# Designing a minibinder for NADH-quinone oxidoreductase subunit C

The target is subunit C of the respiratory enzyme NADH-quinone oxidoreductase, from Paenibacillaceae. The site spans strands, helices and loops, and mixes charged residues with hydrophobic ones.

Target sequence: MSDEIKEPSVEPPAAAEGGADEAAAKEAKAKAAAEARAARAAAREAAKKAEAGQEGGADAPPKAPSPKQPVLEGFVGILKEALGEAAVLEAFINERDDHIPCVVLDPAFMKEAAPLLHDHSGLGMNYLRSLAGSDLETHLEVIYHLLRLADMQELCIKVKLDRDAPSVASVTGVWRGADWYEREVFDLLGVDFPGHPNLVRIMLPDDWEGHPLRKDYEPLDPEV

The starting binder, with 64 residues and three helices: QSYKEELRKLIREYVEAIRKVDDDDDNELIRVQEEYRHYFMEFYYYYFGEDDPNFQEFYKHFYQ

Co-folded model of the target and the binder:
């Protein structure tokens, strides 16, 4: 016996009059969503300001080496051995981000680096936690937050890209979850990802002009 | 269409939120981006419903 999905009682009067009520409901939901976003943004700003004040305390301990420094050095050693010294441009611990080891790779090596990061026994980064793009004014940056599920070890990979023709090989062949993220970075920052199976806009409509997360972005229709 | 004006407002909010993130704070950058991915998914659902191609792409991202 199929449970009748309670056929909603047909409400022709509500439907007939619902045009204006439906538009008002959509606007009310959009306004409520906007207010919730503003409240969360204000809360984050207040928390960030409170942390900045505490960070200036006179009791700050002397800078100690990160406990993750040996992990970083091990990753760098593997990457340099497999890809060459020129592939690794920088390596550091991001103490602000929970001491995540970070390696800046030359983008020309990313196509070879991705399967190495995923498959090498000393790396084993089998999960892409996130992929993001950023505009640092002098260049663009793609950020890969990788995770080794066996022991939950994180690794941040960064590539720095020229603003005029930003391009780095797609890693969708290694981490399938990169598909959506690379489309977002292409859409909002204009980064090309050669090898991506369908690199088209995903956040913005196809007829949108420009890439809004670029710091030199200007709306198409200035008022004149 | 009124949805494009609301989309422009959402874009401006997103841009402003991203520009407040410190350059060395990648976790905050990613958190803000993930937050706005949800807002964009909600936006397309509210204006166009569950059959909208853009909503469907966000749905795949969050649930597959």
């Amino acid at each position: 016996m199929s449970d009748e999905i309670k056929e909603p009682s047909v409400e022709p009067p509500a439907a007939a009059e619902g045009g204006a009520d439906e538009a008002a409901a959509k606007e009310a939901k959009a306004k409520a969503a906007a207010e919730a976003r503003a409240a969360r943004a204000a809360a984050r700003e207040a928390a960030k300001k409170a942390e900045a004040g505490q960070e200036g305390g006179a009791d700050a301990p002397p800078k100690a080496p990160s406990p993750k420094q040996p992990v970083l050095e091990g990753f760098v050693g593997i990457l340099k051995e497999a890809l060459g010294e020129a592939a690794v441009l920088e390596a550091f611990i991001n103490e602000r981000d929970d001491h995540i080891p970070c390696v800046v790779l030359d983008p020309a090596f990313m196509k070879e680096a991705a399967p190495l990061l995923h498959d090498h026994s000393g790396l084993g980064m089998n999960y892409l936690r996130s992929l993001a793009g950023s505009d640092l004014e002098t260049h663009l940056e793609v950020i890969y937050h990788l995770l080794r599920l066996a022991d939950m070890q994180e690794l941040c990979i960064k590539v720095k890209l020229d603003r005029d023709a930003p391009s780095v090989a797609s890693v969708t062949g290694v981490w399938r979850g990169a598909d959506w993220y690379e489309r977002e970075v292409f859409d909002l920052l204009g980064v090309d990802f050669p090898g991506h199976p369908n690199l088209v806009r995903i956040m913005l409509p196809d007829d949108w002009e420009g890439h809004p997360l670029r710091k030199d972005y200007e709306p198409l229709d200035p008022e004149v | 269409q009124s949805y494009k004006e609301e989309l422009r407002k959402l874009i401006r909010e997103y841009v402003e939120a991203i520009r407040k993130v410190d350059d060395d704070d990648d976790n905050e950058l990613i958190r803000v981006q993930e937050e706005y991915r949800h807002y964009f998914m909600e936006f397309y659902y509210y204006y166009f419903g569950e059959d909208d191609p853009n909503f469907q792409e966000f749905y795949k991202h969050f649930y597959q």

Every structure and binding outcome here comes from prediction, not measurement. Each mutant is made from the best design so far, called the reference, and its swaps are kept only if it outranks that design. Swap positions always refer to the binder.

## Mutant 1

How would you characterise the binding outcome of D to E at position 22, N to K at position 54 and E to Q at position 57?

Predicted binding improves. In helix 3, N54 only grazes target I202, whereas the longer lysine hydrogen-bonds to the backbone of target I202 and L204. Position 57 trades its salt bridge with target R183 for a hydrogen bond, and loop position 22 keeps its salt bridge with target R96. The lysine's bonds are a plausible cause, but no swap is tested alone. All three carry forward into the new reference.

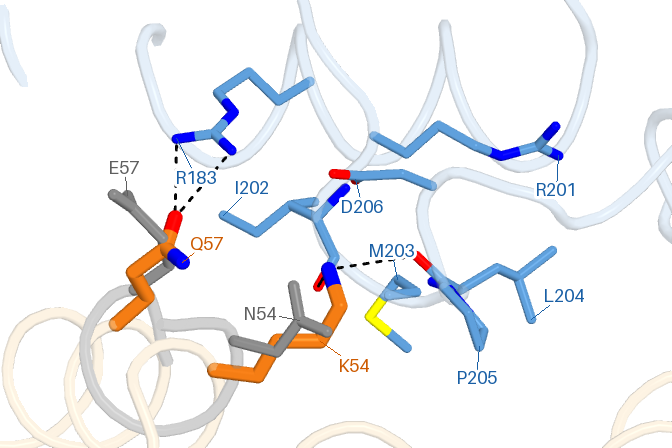
N to K at position 54 and E to Q at position 57, with old side chains gray, new ones orange and target residues, including R183, I202 and L204, blue. In every panel, a dashed line is a polar contact in that particular model; a bond that most other predictions lack is treated as absent in the text.

## Mutant 2

How should a mutant with R to F at position 19, E to L at position 50 and Q to R at position 57 rank?

Below the reference in predicted binding. Q57's hydrogen bond to target R183 gives way to two neighbouring positive charges, which probably repel. In helix 1, F19 lies against target L213 and K215 but loses the arginine's backbone bond to the latter. Loop position 50 has no lasting contact either way. The binder also shifts, further obscuring the cause.

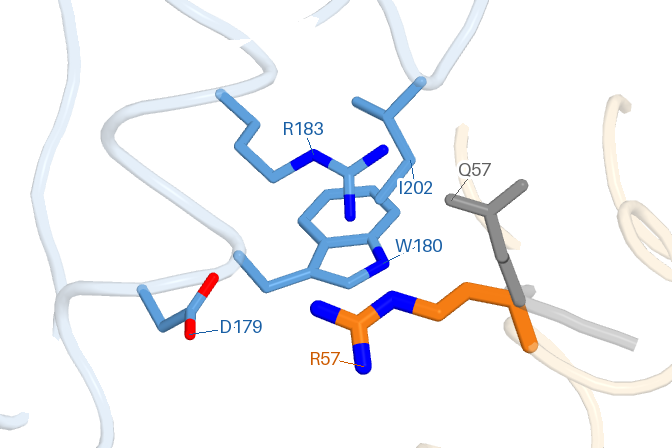
Q to R at position 57, with target W180, R183 and I202.

## Mutant 3

What's the binding outcome of R to V at position 37 and Y to F at position 44?

A predicted reduction. In helix 2, binder R37 rests against target W180 and Y181 and forms a salt bridge with E184. Valine touches target W180 and M203 but cannot pair charges. F44 lacks the hydroxyl that bonds tyrosine to the backbone of target M203. Either polar loss could explain the drop.

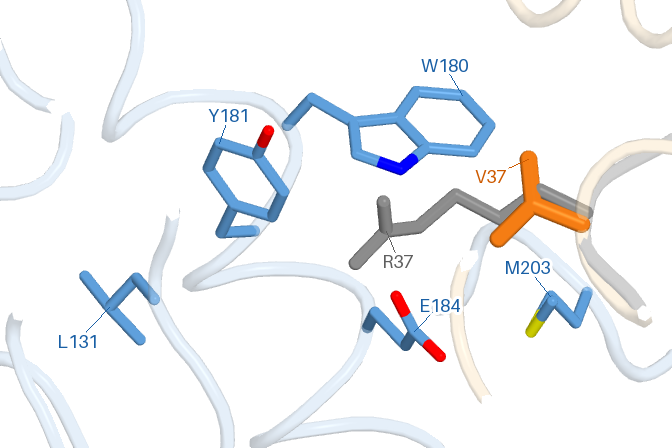
R to V at position 37, with target W180, Y181, E184 and M203.

## Mutant 4

How would you characterise binding after D to L at position 26, R to L at position 31 and E to D at position 50?

Predicted binding is impaired. At the start of helix 2, D26 forms a salt bridge with target K158; leucine loses it and meets target H145 and C156. L31 gives up contact with target R44, and position 50 stays disengaged. Like-charge pairings disappear at both 26 and 31, so the lost contacts may outweigh that relief.

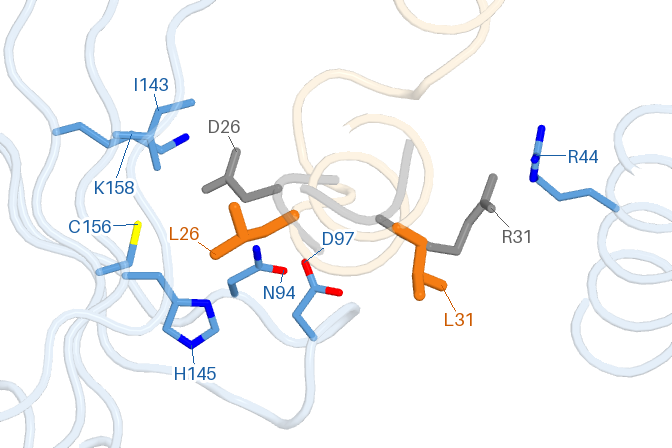
D to L at position 26 and R to L at position 31, with target R44, H145, C156 and K158.

## Mutant 5

Where should Q to A at position 33 with Y to M at position 44 rank?

Below the reference, by prediction. Both helix 2 positions lose contact: Q33 only brushes target A132, G133 and E184, while Y44 bonds to the backbone of target M203. Mutant 3 also loses that bond and falls, suggesting that it matters, though neither mutant isolates it.

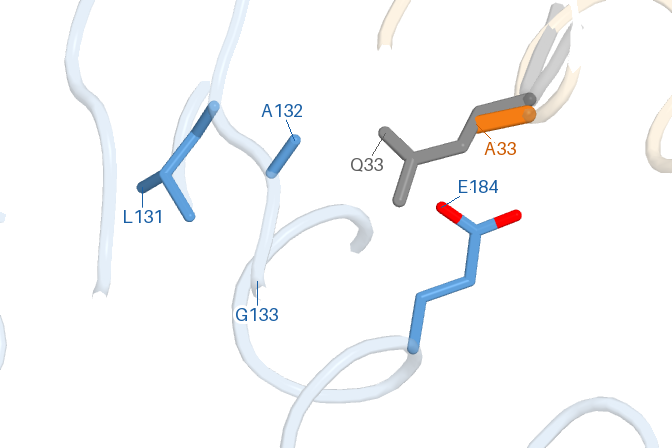
Q to A at position 33, with target A132, G133 and E184.

## Mutant 6

What's the binding outcome of D to L at position 24, E to Q at position 28 and H to V at position 61?

A computed reduction. Loop residue 24 loses its salt bridge with target R96 and its backbone bond to target N94. In helix 3, valine reaches only target W180, where histidine also covers Y181. Position 28 remains marginal. The binder moves and its E22 loses target R96 too, so poorer charge pairing may contribute.

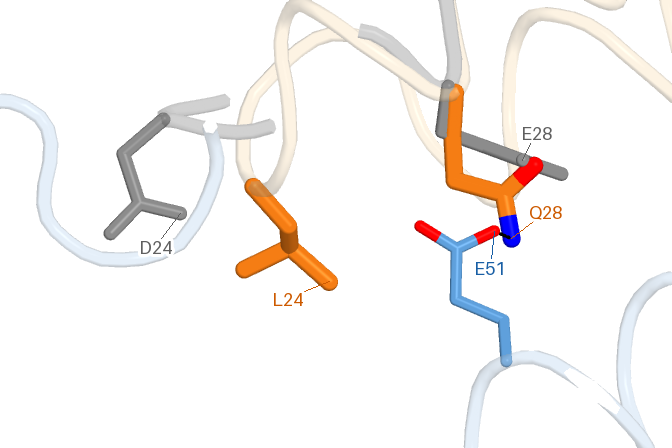
D to L at position 24 and E to Q at position 28, with target E51 and the old binder overlaid on the new pose.

## Mutant 7

How would you characterise binding after E to D at position 13, D to F at position 23 and D to W at position 26?

Modelled binding is impaired. The shorter D13 in helix 1 loses a salt bridge with target R37, and loop residue F23 only skims target L136. W26 touches a broad patch, including target F92, C102 and I143, but forfeits the K158 salt bridge, and the binder shifts. Added bulk apparently fails to make up for the lost charge pairs.

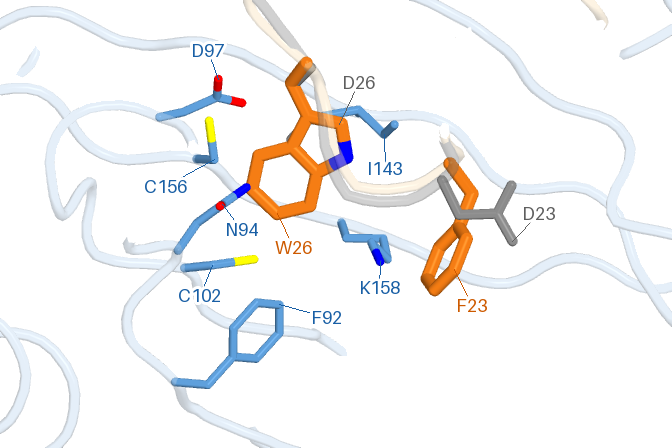
D to W at position 26 and D to F at position 23, with target F92, I143 and K158 and the old binder overlaid on the new pose.

## Mutant 8

How should R to K at position 19 with F to L at position 58 rank?

About level with the reference in predicted binding. Lysine loses the bond to the backbone of target K215. In helix 3, leucine only grazes target W180 and M203, which phenylalanine rests against. New contacts elsewhere, such as binder K54 with target P205, may compensate. Neither swap is kept.

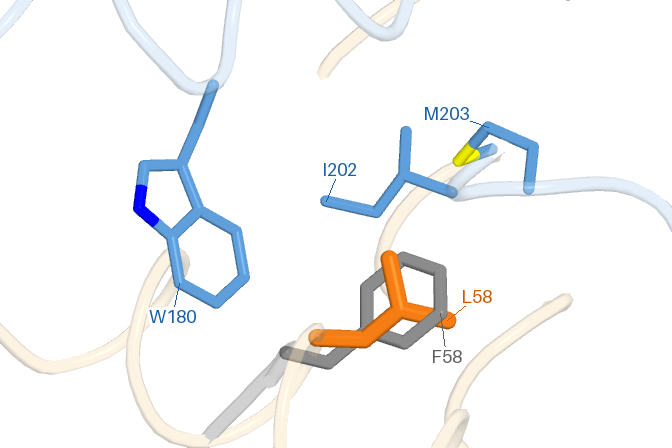
F to L at position 58, with target W180, I202 and M203.

## Mutant 9

What's the binding outcome of K to F at position 4, E to K at position 13 and Y to E at position 47?

No meaningful shift is predicted. Helix 1 loses salt bridges with target D207 and R37, while F4 gains contact with target W208. In helix 2, position 47 lets go of target K26 and A30. The binder repositions, and these losses appear tolerable or offset. The reference stays.

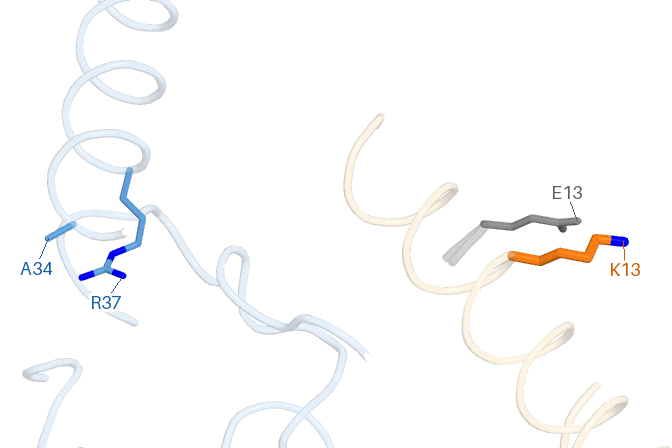
E to K at position 13, with target A34 and R37.

## Mutant 10

How would you characterise binding after E to D at position 22 and E to Q at position 42?

Predicted binding is essentially unchanged, although the pose moves. Either acid at 22 pairs with target R96, and position 42 in helix 2 has no stable contact before or after. This reversal hints that the gain in mutant 1 owes more to position 54 or 57.

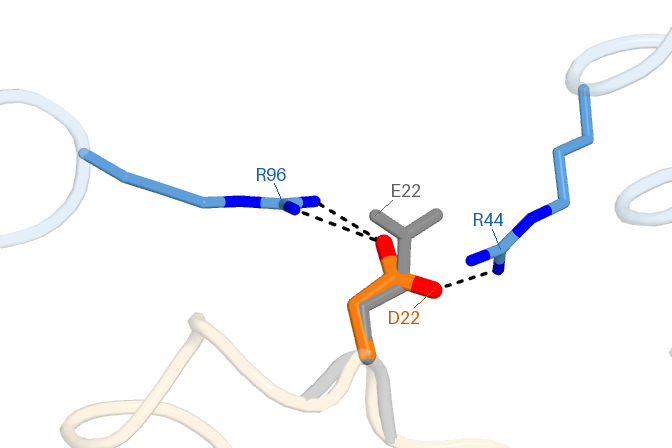
E to D at position 22, with target R44 and R96 and the old binder overlaid on the new pose.

## Mutant 11

Where should L to K at position 7 with F to Q at position 48 rank?

Far below the reference in predicted binding. L7 in helix 1 nestles against target P205 and W208; lysine keeps only P205. In helix 2, position 48 loses just a faint contact with target K26. Placing a charge on a hydrophobic patch is the likelier cause, though losing F48 could also unsettle the binder's fold.

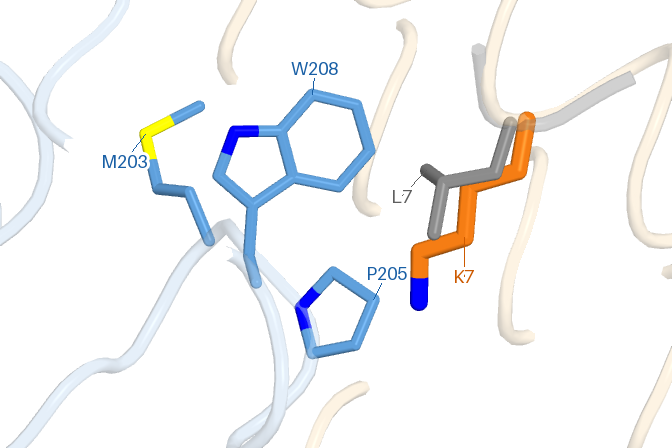
L to K at position 7, with target M203, P205 and W208.

## Mutant 12

What's the binding outcome of Y to S at position 14 and D to H at position 25?

A reduction is predicted. Y14 in helix 1 lies against target L188 and L213, contacts the small serine loses. In the loop, H25 hydrogen-bonds to target R96 in place of a salt bridge. The binder shifts, and either loss may be responsible.

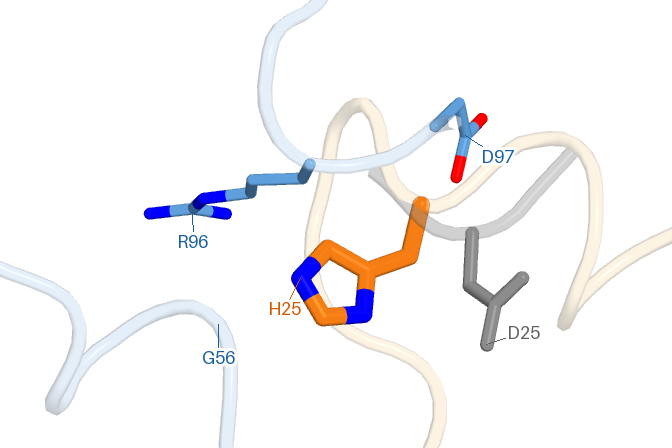
D to H at position 25, with target R96 and D97.

## Mutant 13

How would you characterise binding after Y to F at position 47 and E to D at position 50?

Computed binding is about the same. F47 keeps the backbone bond to target K26 and the contact with target A30, so the hydroxyl seems dispensable here. Position 50 again makes no lasting contact.

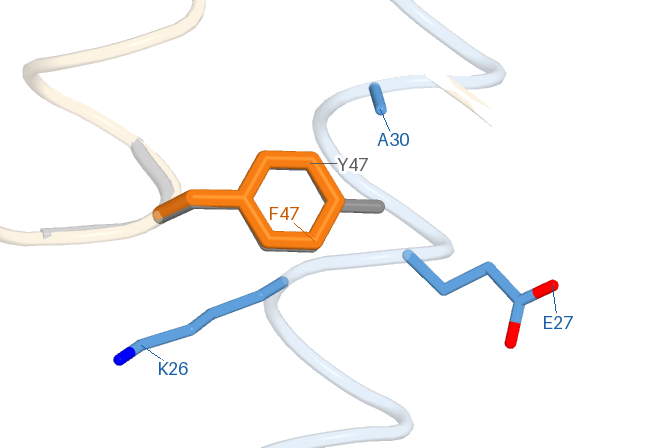
Y to F at position 47, with target K26, E27 and A30.

## Mutant 14

How should E to V at position 50, D to W at position 51 and H to F at position 61 rank together?

Roughly level with the reference, by prediction. Neither loop position engages the target before or after. Phenylalanine covers target W180 and Y181 as histidine does, so one ring seems to stand in for the other. The reference is retained.

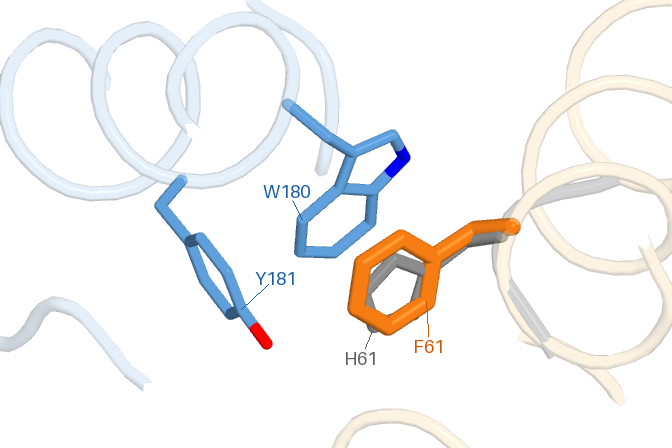
H to F at position 61, with target W180 and Y181.

## Mutant 15

What's the binding outcome of R to N at position 19 and F to L at position 58?

No meaningful shift in predicted binding. N19 merely brushes target K215 instead of bonding to its backbone, and L58 loses target W180 while skimming I202 and M203. As in mutant 8, the thinner contacts do not explain the level result.

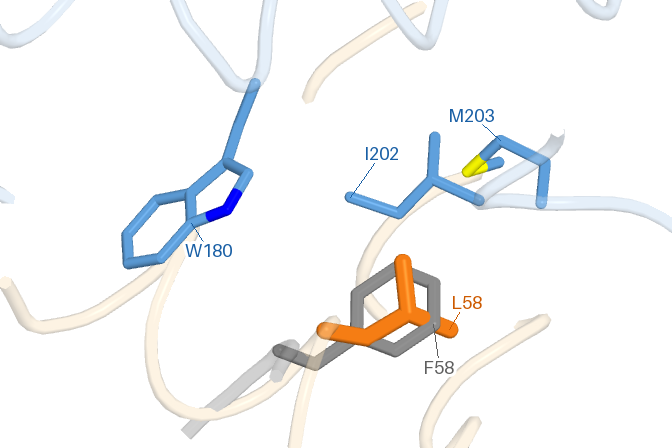
F to L at position 58, beside target W180, I202 and M203.

## Mutant 16

How would you characterise binding after I to V at position 11 and H to F at position 61?

Predicted binding improves, and both swaps are kept. In helix 1, valine retains target W208 and P212 but loses L204, while F61 preserves the contacts with target W180 and Y181. The contacts offer no clear explanation. Mutant 14 contains F61 without a gain, which hints at V11, but its other swaps prevent a clean comparison.

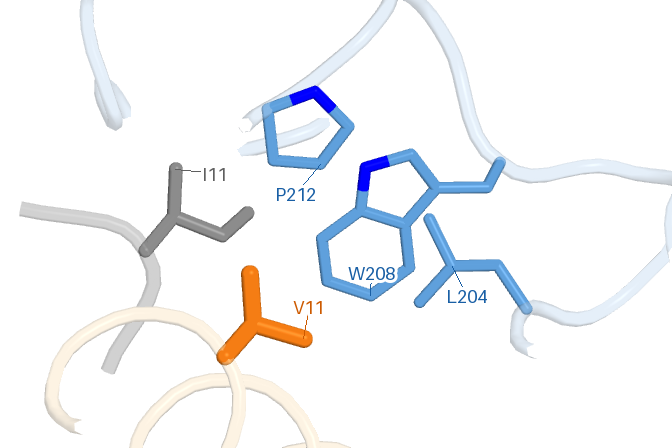
I to V at position 11, with target L204, W208 and P212.

## What this target wants

Mutant 16 is the best design overall, far above the start in predicted binding, and its interface is modelled with confidence. It differs from the start by V11, E22, K54, Q57 and F61.

Final sequence: QSYKEELRKLVREYVEAIRKVEDDDDNELIRVQEEYRHYFMEFYYYYFGEDDPKFQQFYKFFYQ

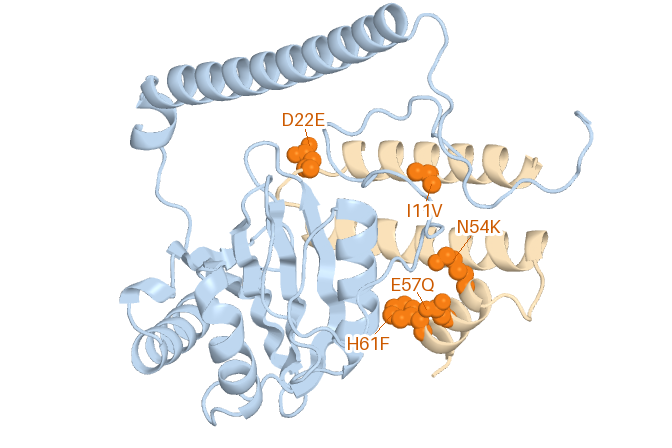
The final complex, with the target pale blue, the binder pale orange and side chains that differ from the start as orange spheres.

Because the swaps come in groups, preferences at single positions are inferences. The predictions favor a hydrophobic face on helix 1, with binder L7, V11 and Y14 against target P205, W208, P212, L188 and L213. They favor acids at binder positions 22, 24 and 25 facing target R96, and at 26 facing target K158.

Further along, they favor binder R37 paired with target E184, hydrogen-bond donors Y44 and K54 reaching the target backbone from I202 to L204, neutral Q57 beside target R183, and a ring at 61 over target W180 and Y181. Binder positions 42, 47, 50 and 51 appear tolerant.

The predictions argue against a positive charge at 7 or 57, small side chains at 14, 37 or 61, removing the hydroxyl at 44, and trading the acids at 24 and 26 for hydrophobic bulk.